Q: The target is prephenate dehydrogenase from Alteromonadaceae, possibly just one domain of it: MNQVIDSLKQNLQLLYRKALDADARLDQLSAQGKGKFQQIFPAHAGFGTDNTRFSPYVAEVAEQVLQIEQAIDTPEPELIADTVKKMELLFSTLANFSASLKS

The starting minibinder is: MAGGFERHQKIILKVFSRTSNPEDLRDLIEFLEEKLRNDSDLTPRRRRIYRKTLRVLRRRLRELEA

A model of the two together, with the target as the first chain:
């Protein structure tokens, strides 16, 4: 369990770096008049937040990591799986966003 | 609204304050320092965010290495 939690925290740090950088680019594009950005994820993606920036979604995942760490017993497997799924969605979307900036 | 961003920041940094790995903290600190030094396109709001994050990370790193 501790190795799972440590791995989730390491991935969260990487996500946070990518999200900070992506959000800074979105702010820059918006300031240049180049962006009327839609929500990062549609409602059916499973996130409880709805935002045009990445950091609120990373915060939602961070809350789930804290829940996993603070579980008195073994955390529900579905919570761990949902957390991993959300991390994968964020990594994939951040990678696609970064690729779109290089074009 | 300022409360929305600061709430998100607090949640994320709460996770980082519980990490036991100083190398991960150093990597994130170096990342933010490099961006503040070299990214001329950061808005003033983003610069403030990075500086606040650095203060929290540096404090936690000192606690782990004390």

A: Every structure and binding effect described here is computed, not measured.

Q: What happens with Q9R and L28R in the binder?

A: Q9 hydrogen-bonds to target Y16, and L28 rests against target Y16 and R17. Together the changes are predicted to strongly destabilize the complex. No reliable pose emerges, so repulsion from target R17 is only a guess, and neither change can be singled out.

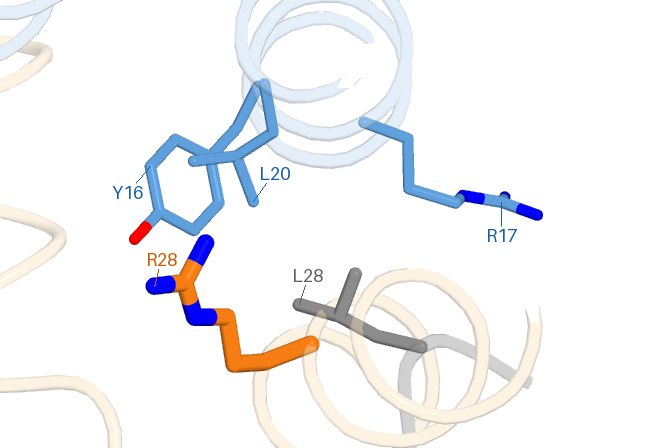
L28R overlaid on the earlier pose near target Y16, R17 and L20, with the old side chain gray, the new one orange and target residues blue. Throughout, dashed lines are the polar contacts of just the one model drawn; a bond that most other predictions lack is treated as absent in the text.

Q: What about F31E?

A: F31 lies against target R17. The change is predicted to be neutral. Glutamate keeps that contact and adds a salt bridge, which may just compensate for losing the ring.

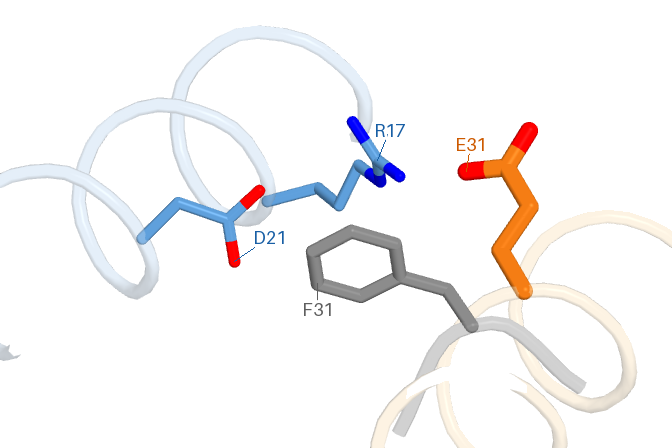
F31E beside target R17 and D21.

Q: And the binder's D27F?

A: This helix 2 aspartate only grazes target R17. The predicted effect is neutral. Phenylalanine packs against that arginine, apparently to little advantage.

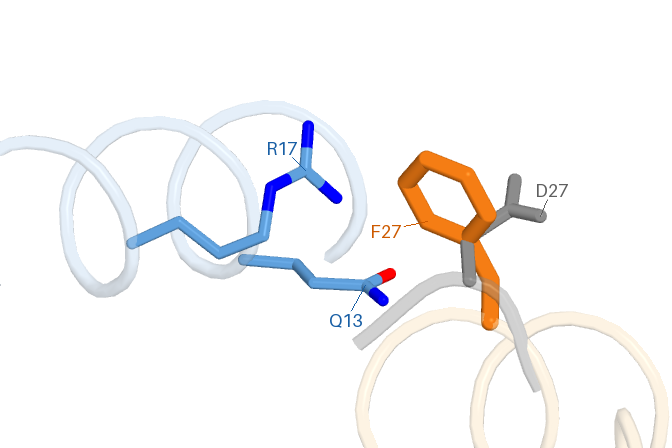
D27F near target Q13 and R17.

Q: How do L28W and K35L fare together?

A: L28 touches target Y16 and R17, while K35 forms a salt bridge with target D21. The pair is predicted to be deleterious. The pose shifts, with W28 against target L12, Q13 and Y16, and the bridge disappears. Either the added bulk or the lost charge could be responsible.

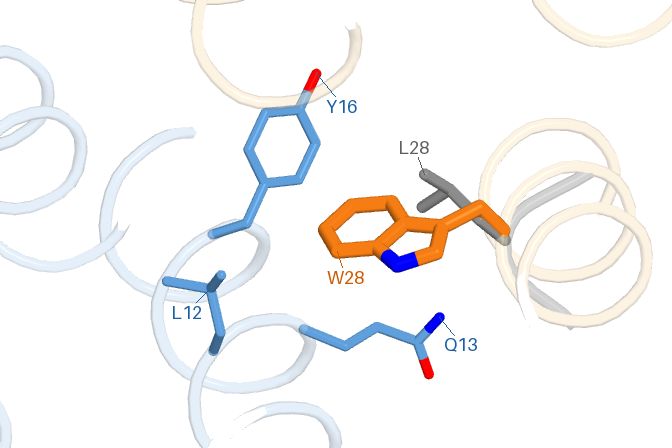
L28W with target L12, Q13 and Y16, the old binder overlaid on the new pose.

Q: What does F31W do?

A: F31 has just target R17 as a partner. Tryptophan is predicted to stabilize the complex greatly, and this variant becomes the baseline. W31 spans target R17, L20 and D21, so the larger ring probably covers this stretch of helix better. Binder D24 also gains a hydrogen bond to target Q10.

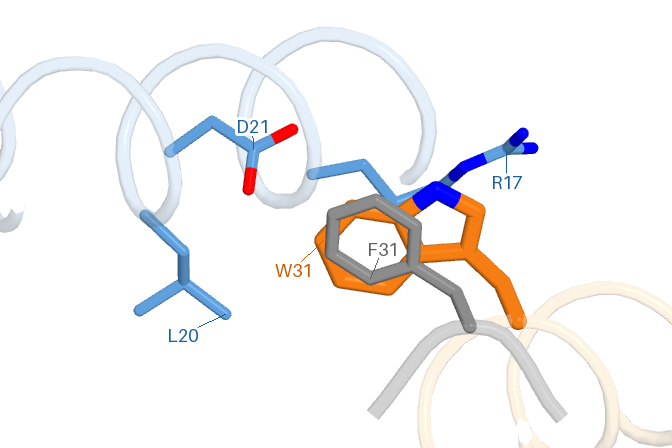
F31W with target R17, L20 and D21.

Q: What about Q9K?

A: Q9, on helix 1, hydrogen-bonds to target Y16. Replacing it is predicted to be strongly deleterious. Lysine hardly meets the tyrosine, and some contacts elsewhere fall away. The site seems to prefer a neutral amide to a positive charge, which also fits the variant containing Q9R.

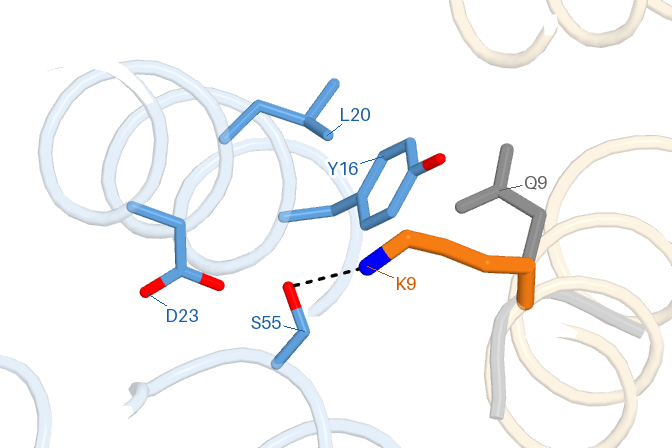
Q9K near target Y16, L20, D23 and S55.

Q: And L28Q?

A: In the baseline, L28 sits against target Q13 and R17. Glutamine is predicted to be beneficial and is carried forward. It keeps both contacts and hydrogen-bonds to R17, suggesting that a slender polar side chain suits these polar neighbors. The gain comes even though binder Q9 loses its hydrogen bond to target Y16 in this model.

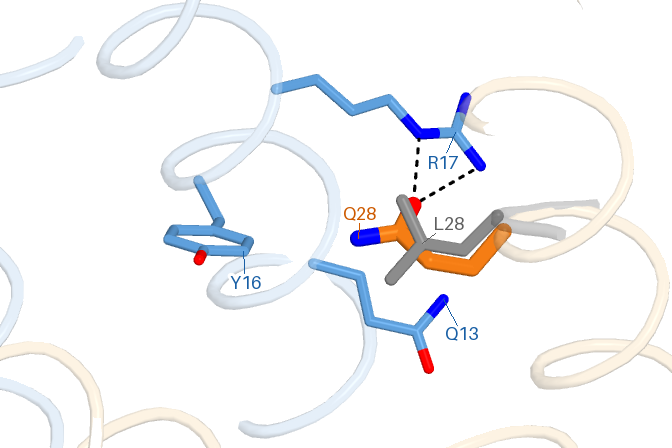
L28Q with target Q13, Y16 and R17.

Q: What comes of T19L with K35R?

A: T19, in the loop after helix 1, skims target K9 and Q13, and K35 pairs with target D21. The variant is predicted to stabilize the complex, so both changes join the baseline. L19 settles against target K9 and Q13, plausibly along their hydrocarbon stems, while R35 retains the salt bridge. Either change could supply the benefit.

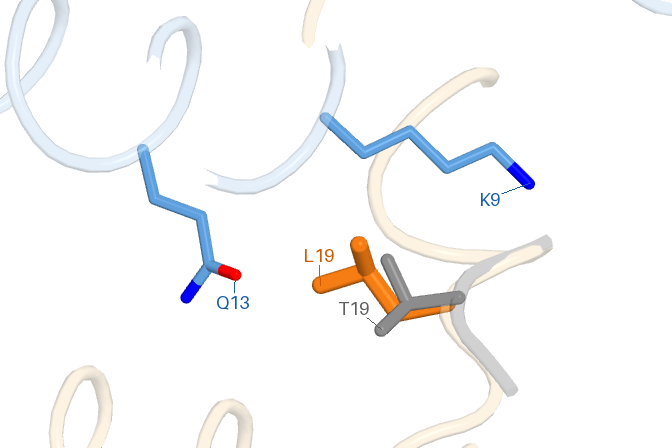
T19L beside target K9 and Q13.

Q: How about L42F?

A: L42, in the loop before helix 3, brushes target A24. Predicted stability is essentially unchanged. Phenylalanine finds no lasting partner. Binder R46 also loses its salt bridge to target D27, at no evident cost.

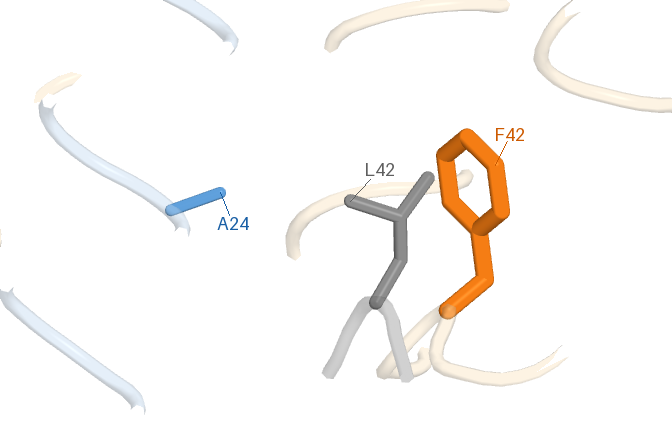
L42F near target A24.

Q: What happens with R46H?

A: R46, on helix 3, leans on target D23 and pairs with target D27, near the like-charged target R53. Histidine is predicted to destabilize the complex. It touches target D23 and A24, but a hydrogen bond replaces the salt bridge. A shorter, mostly uncharged side chain probably serves this acidic patch less well.

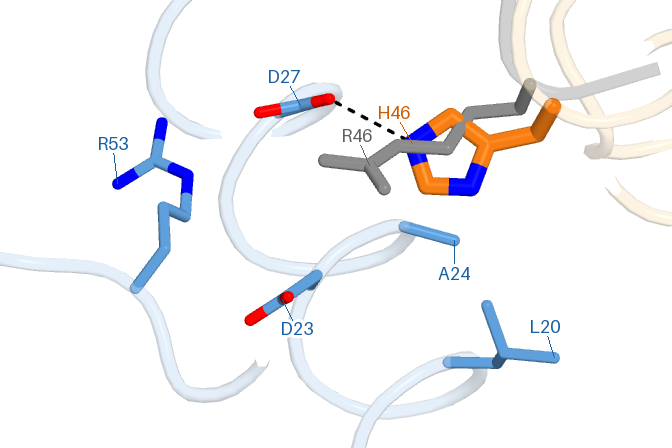
R46H among target L20, D23, A24, D27 and R53.

Q: And T53H?

A: T53, also on helix 3, packs against target Y16 and hydrogen-bonds to it. The change is predicted to be deleterious. Histidine makes both interactions too, so the contacts offer no clear explanation.

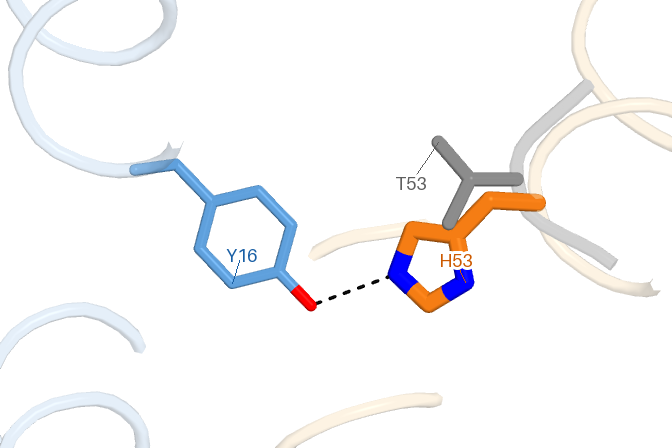
T53H beside target Y16.

Q: What does R46T do?

A: It replaces the arginine that meets target D23 and D27. The prediction is a strong destabilization of the complex. Threonine scarcely reaches target D27, and likely lacks both the length and the charge for this patch.

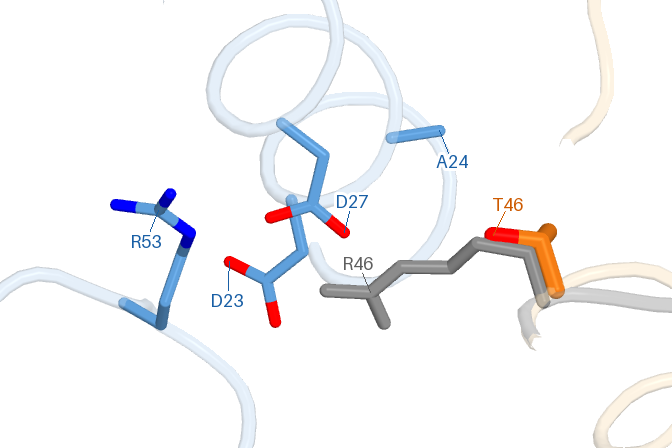
R46T near target D23, A24, D27 and R53.

Q: What if R35K accompanies T53H?

A: R35 pairs with target D21, and T53 hydrogen-bonds to target Y16. This combination is predicted to be deleterious. Both interactions survive, and since T53H alone has a similar outcome, the variant says little about lysine versus arginine.

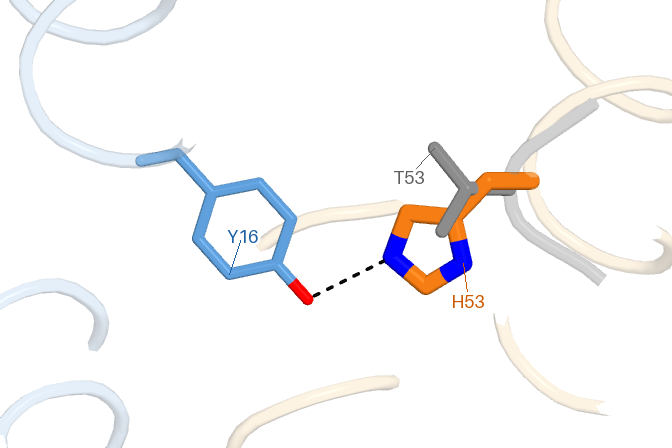
T53H, in the variant with R35K, beside target Y16.

Q: And L42D with R46T?

A: L42 lightly touches target A24, while R46 engages target D23 and D27. The pair is predicted to destabilize the complex. Both new residues make only glancing contact, and the lost arginine is the likely cause. The penalty is smaller than for R46T alone, so L42D may offset some of it, though its contacts do not show how.

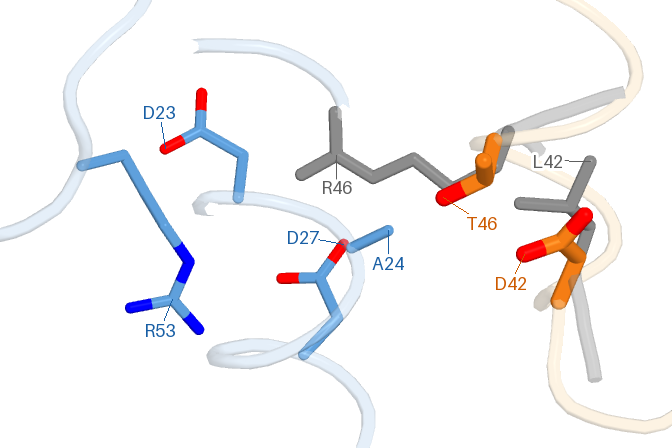
R46T and L42D near target D23, A24, D27 and R53.

Q: How does I12L with R35K fare?

A: I12, on helix 1, nestles against target Y16, V58 and A59, and R35 bridges to target D21. The predicted effect is deleterious. Leucine keeps those partners and adds target A62, and lysine keeps the bridge, so neither change is an obvious culprit.

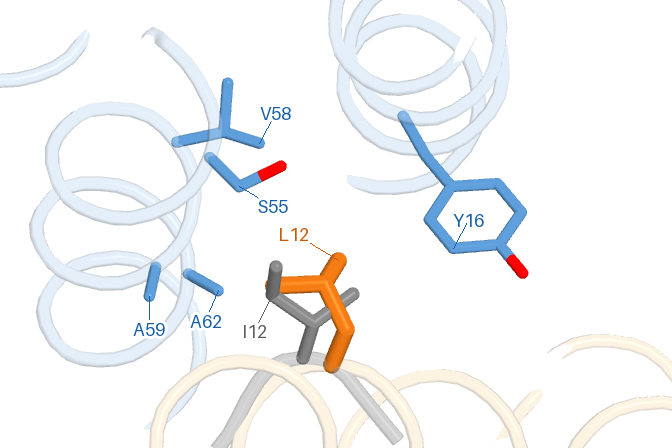
I12L, in the variant with R35K, among target Y16, S55, V58, A59 and A62.

Q: And I12L alone?

A: The isoleucine again starts against target Y16, V58 and A59. Leucine by itself is predicted to destabilize the complex. It touches the same residues, so isoleucine's branching near the backbone may simply fit this surface better. Binder Q28 also loses a hydrogen bond to the backbone of target Q13.

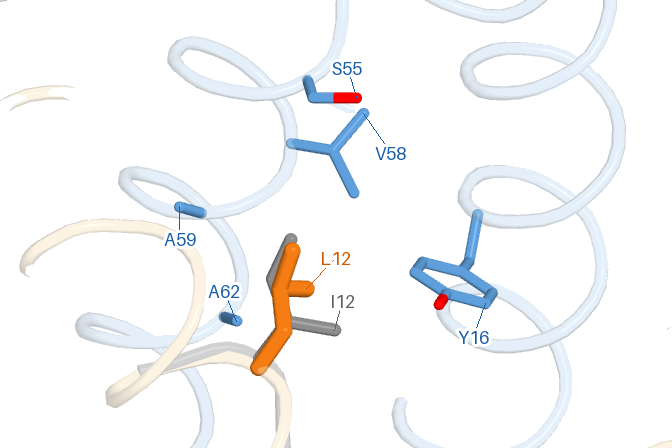
I12L among target Y16, S55, V58, A59 and A62.

Q: What about G3P?

A: G3, near the binder's N-terminus, has no consistent contact with the target. Proline is predicted to be neutral, presumably because it too stays clear of the interface.

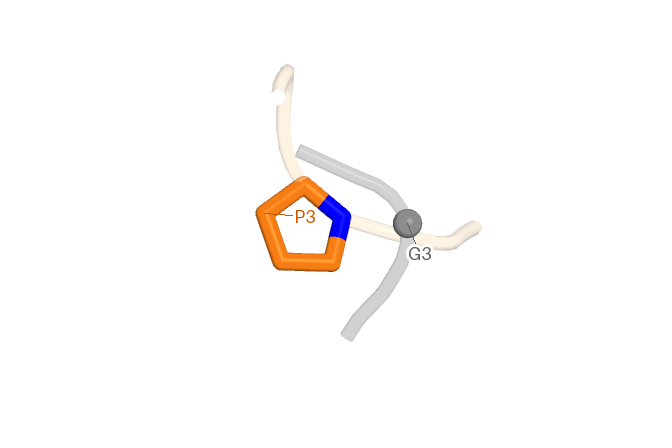
G3P, with no target residue close enough to draw.

Q: What happens with Y50W?

A: Y50, on helix 3, rests on target L20. The change is predicted to be strongly deleterious. W50 still touches that leucine, but binder W31 no longer does, hinting that the two large rings compete for room.

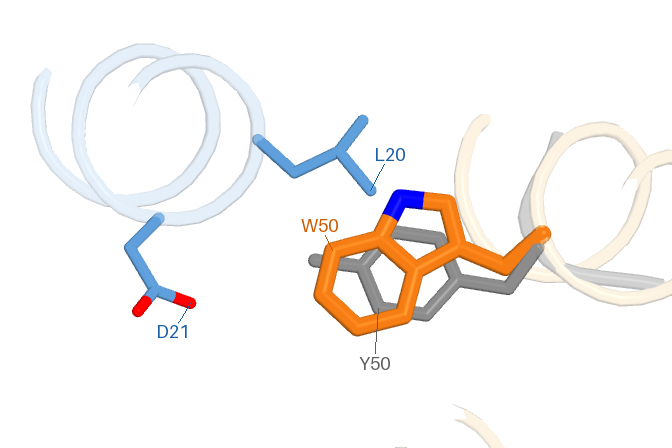
Y50W near target L20 and D21.

Q: Which design is best overall?

A: The one carrying T19L, L28Q, F31W and K35R. Its interface is confidently modelled, and its complex is predicted to be far more stable than the starting one. Its sequence is: MAGGFERHQKIILKVFSRLSNPEDLRDQIEWLEERLRNDSDLTPRRRRIYRKTLRVLRRRLRELEA

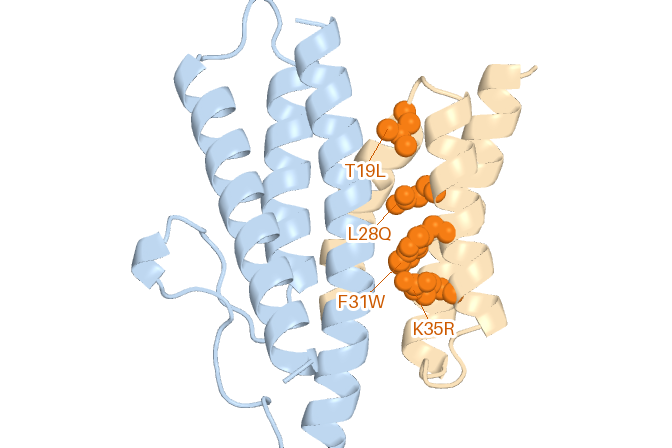
The final complex, with the target pale blue, the binder pale orange and the changed side chains as orange spheres.

Q: What does this target want from a binder?

A: The predictions favor a close fit around target Y16, with a neutral glutamine at binder position 9, isoleucine at 12 and threonine at 53. Binder I11, V15 and F16 add hydrophobic packing nearby, though no variant tests them.

Along target Q13, R17, L20 and D21, they favor a hydrogen-bonding glutamine at binder position 28, tyrosine at 50 and especially the broad ring of tryptophan at 31. Leucine at 19 and arginine at 35 are favored as a pair. Facing target D23 and D27, position 46 does best with arginine's long, positive side chain.

They disfavor positive charge at binder position 9, shorter residues at 46, and the bulkier tryptophan at 50 or histidine at 53. Even leucine at 12 is predicted to destabilize the complex, so keeping the same partners does not guarantee the same fit.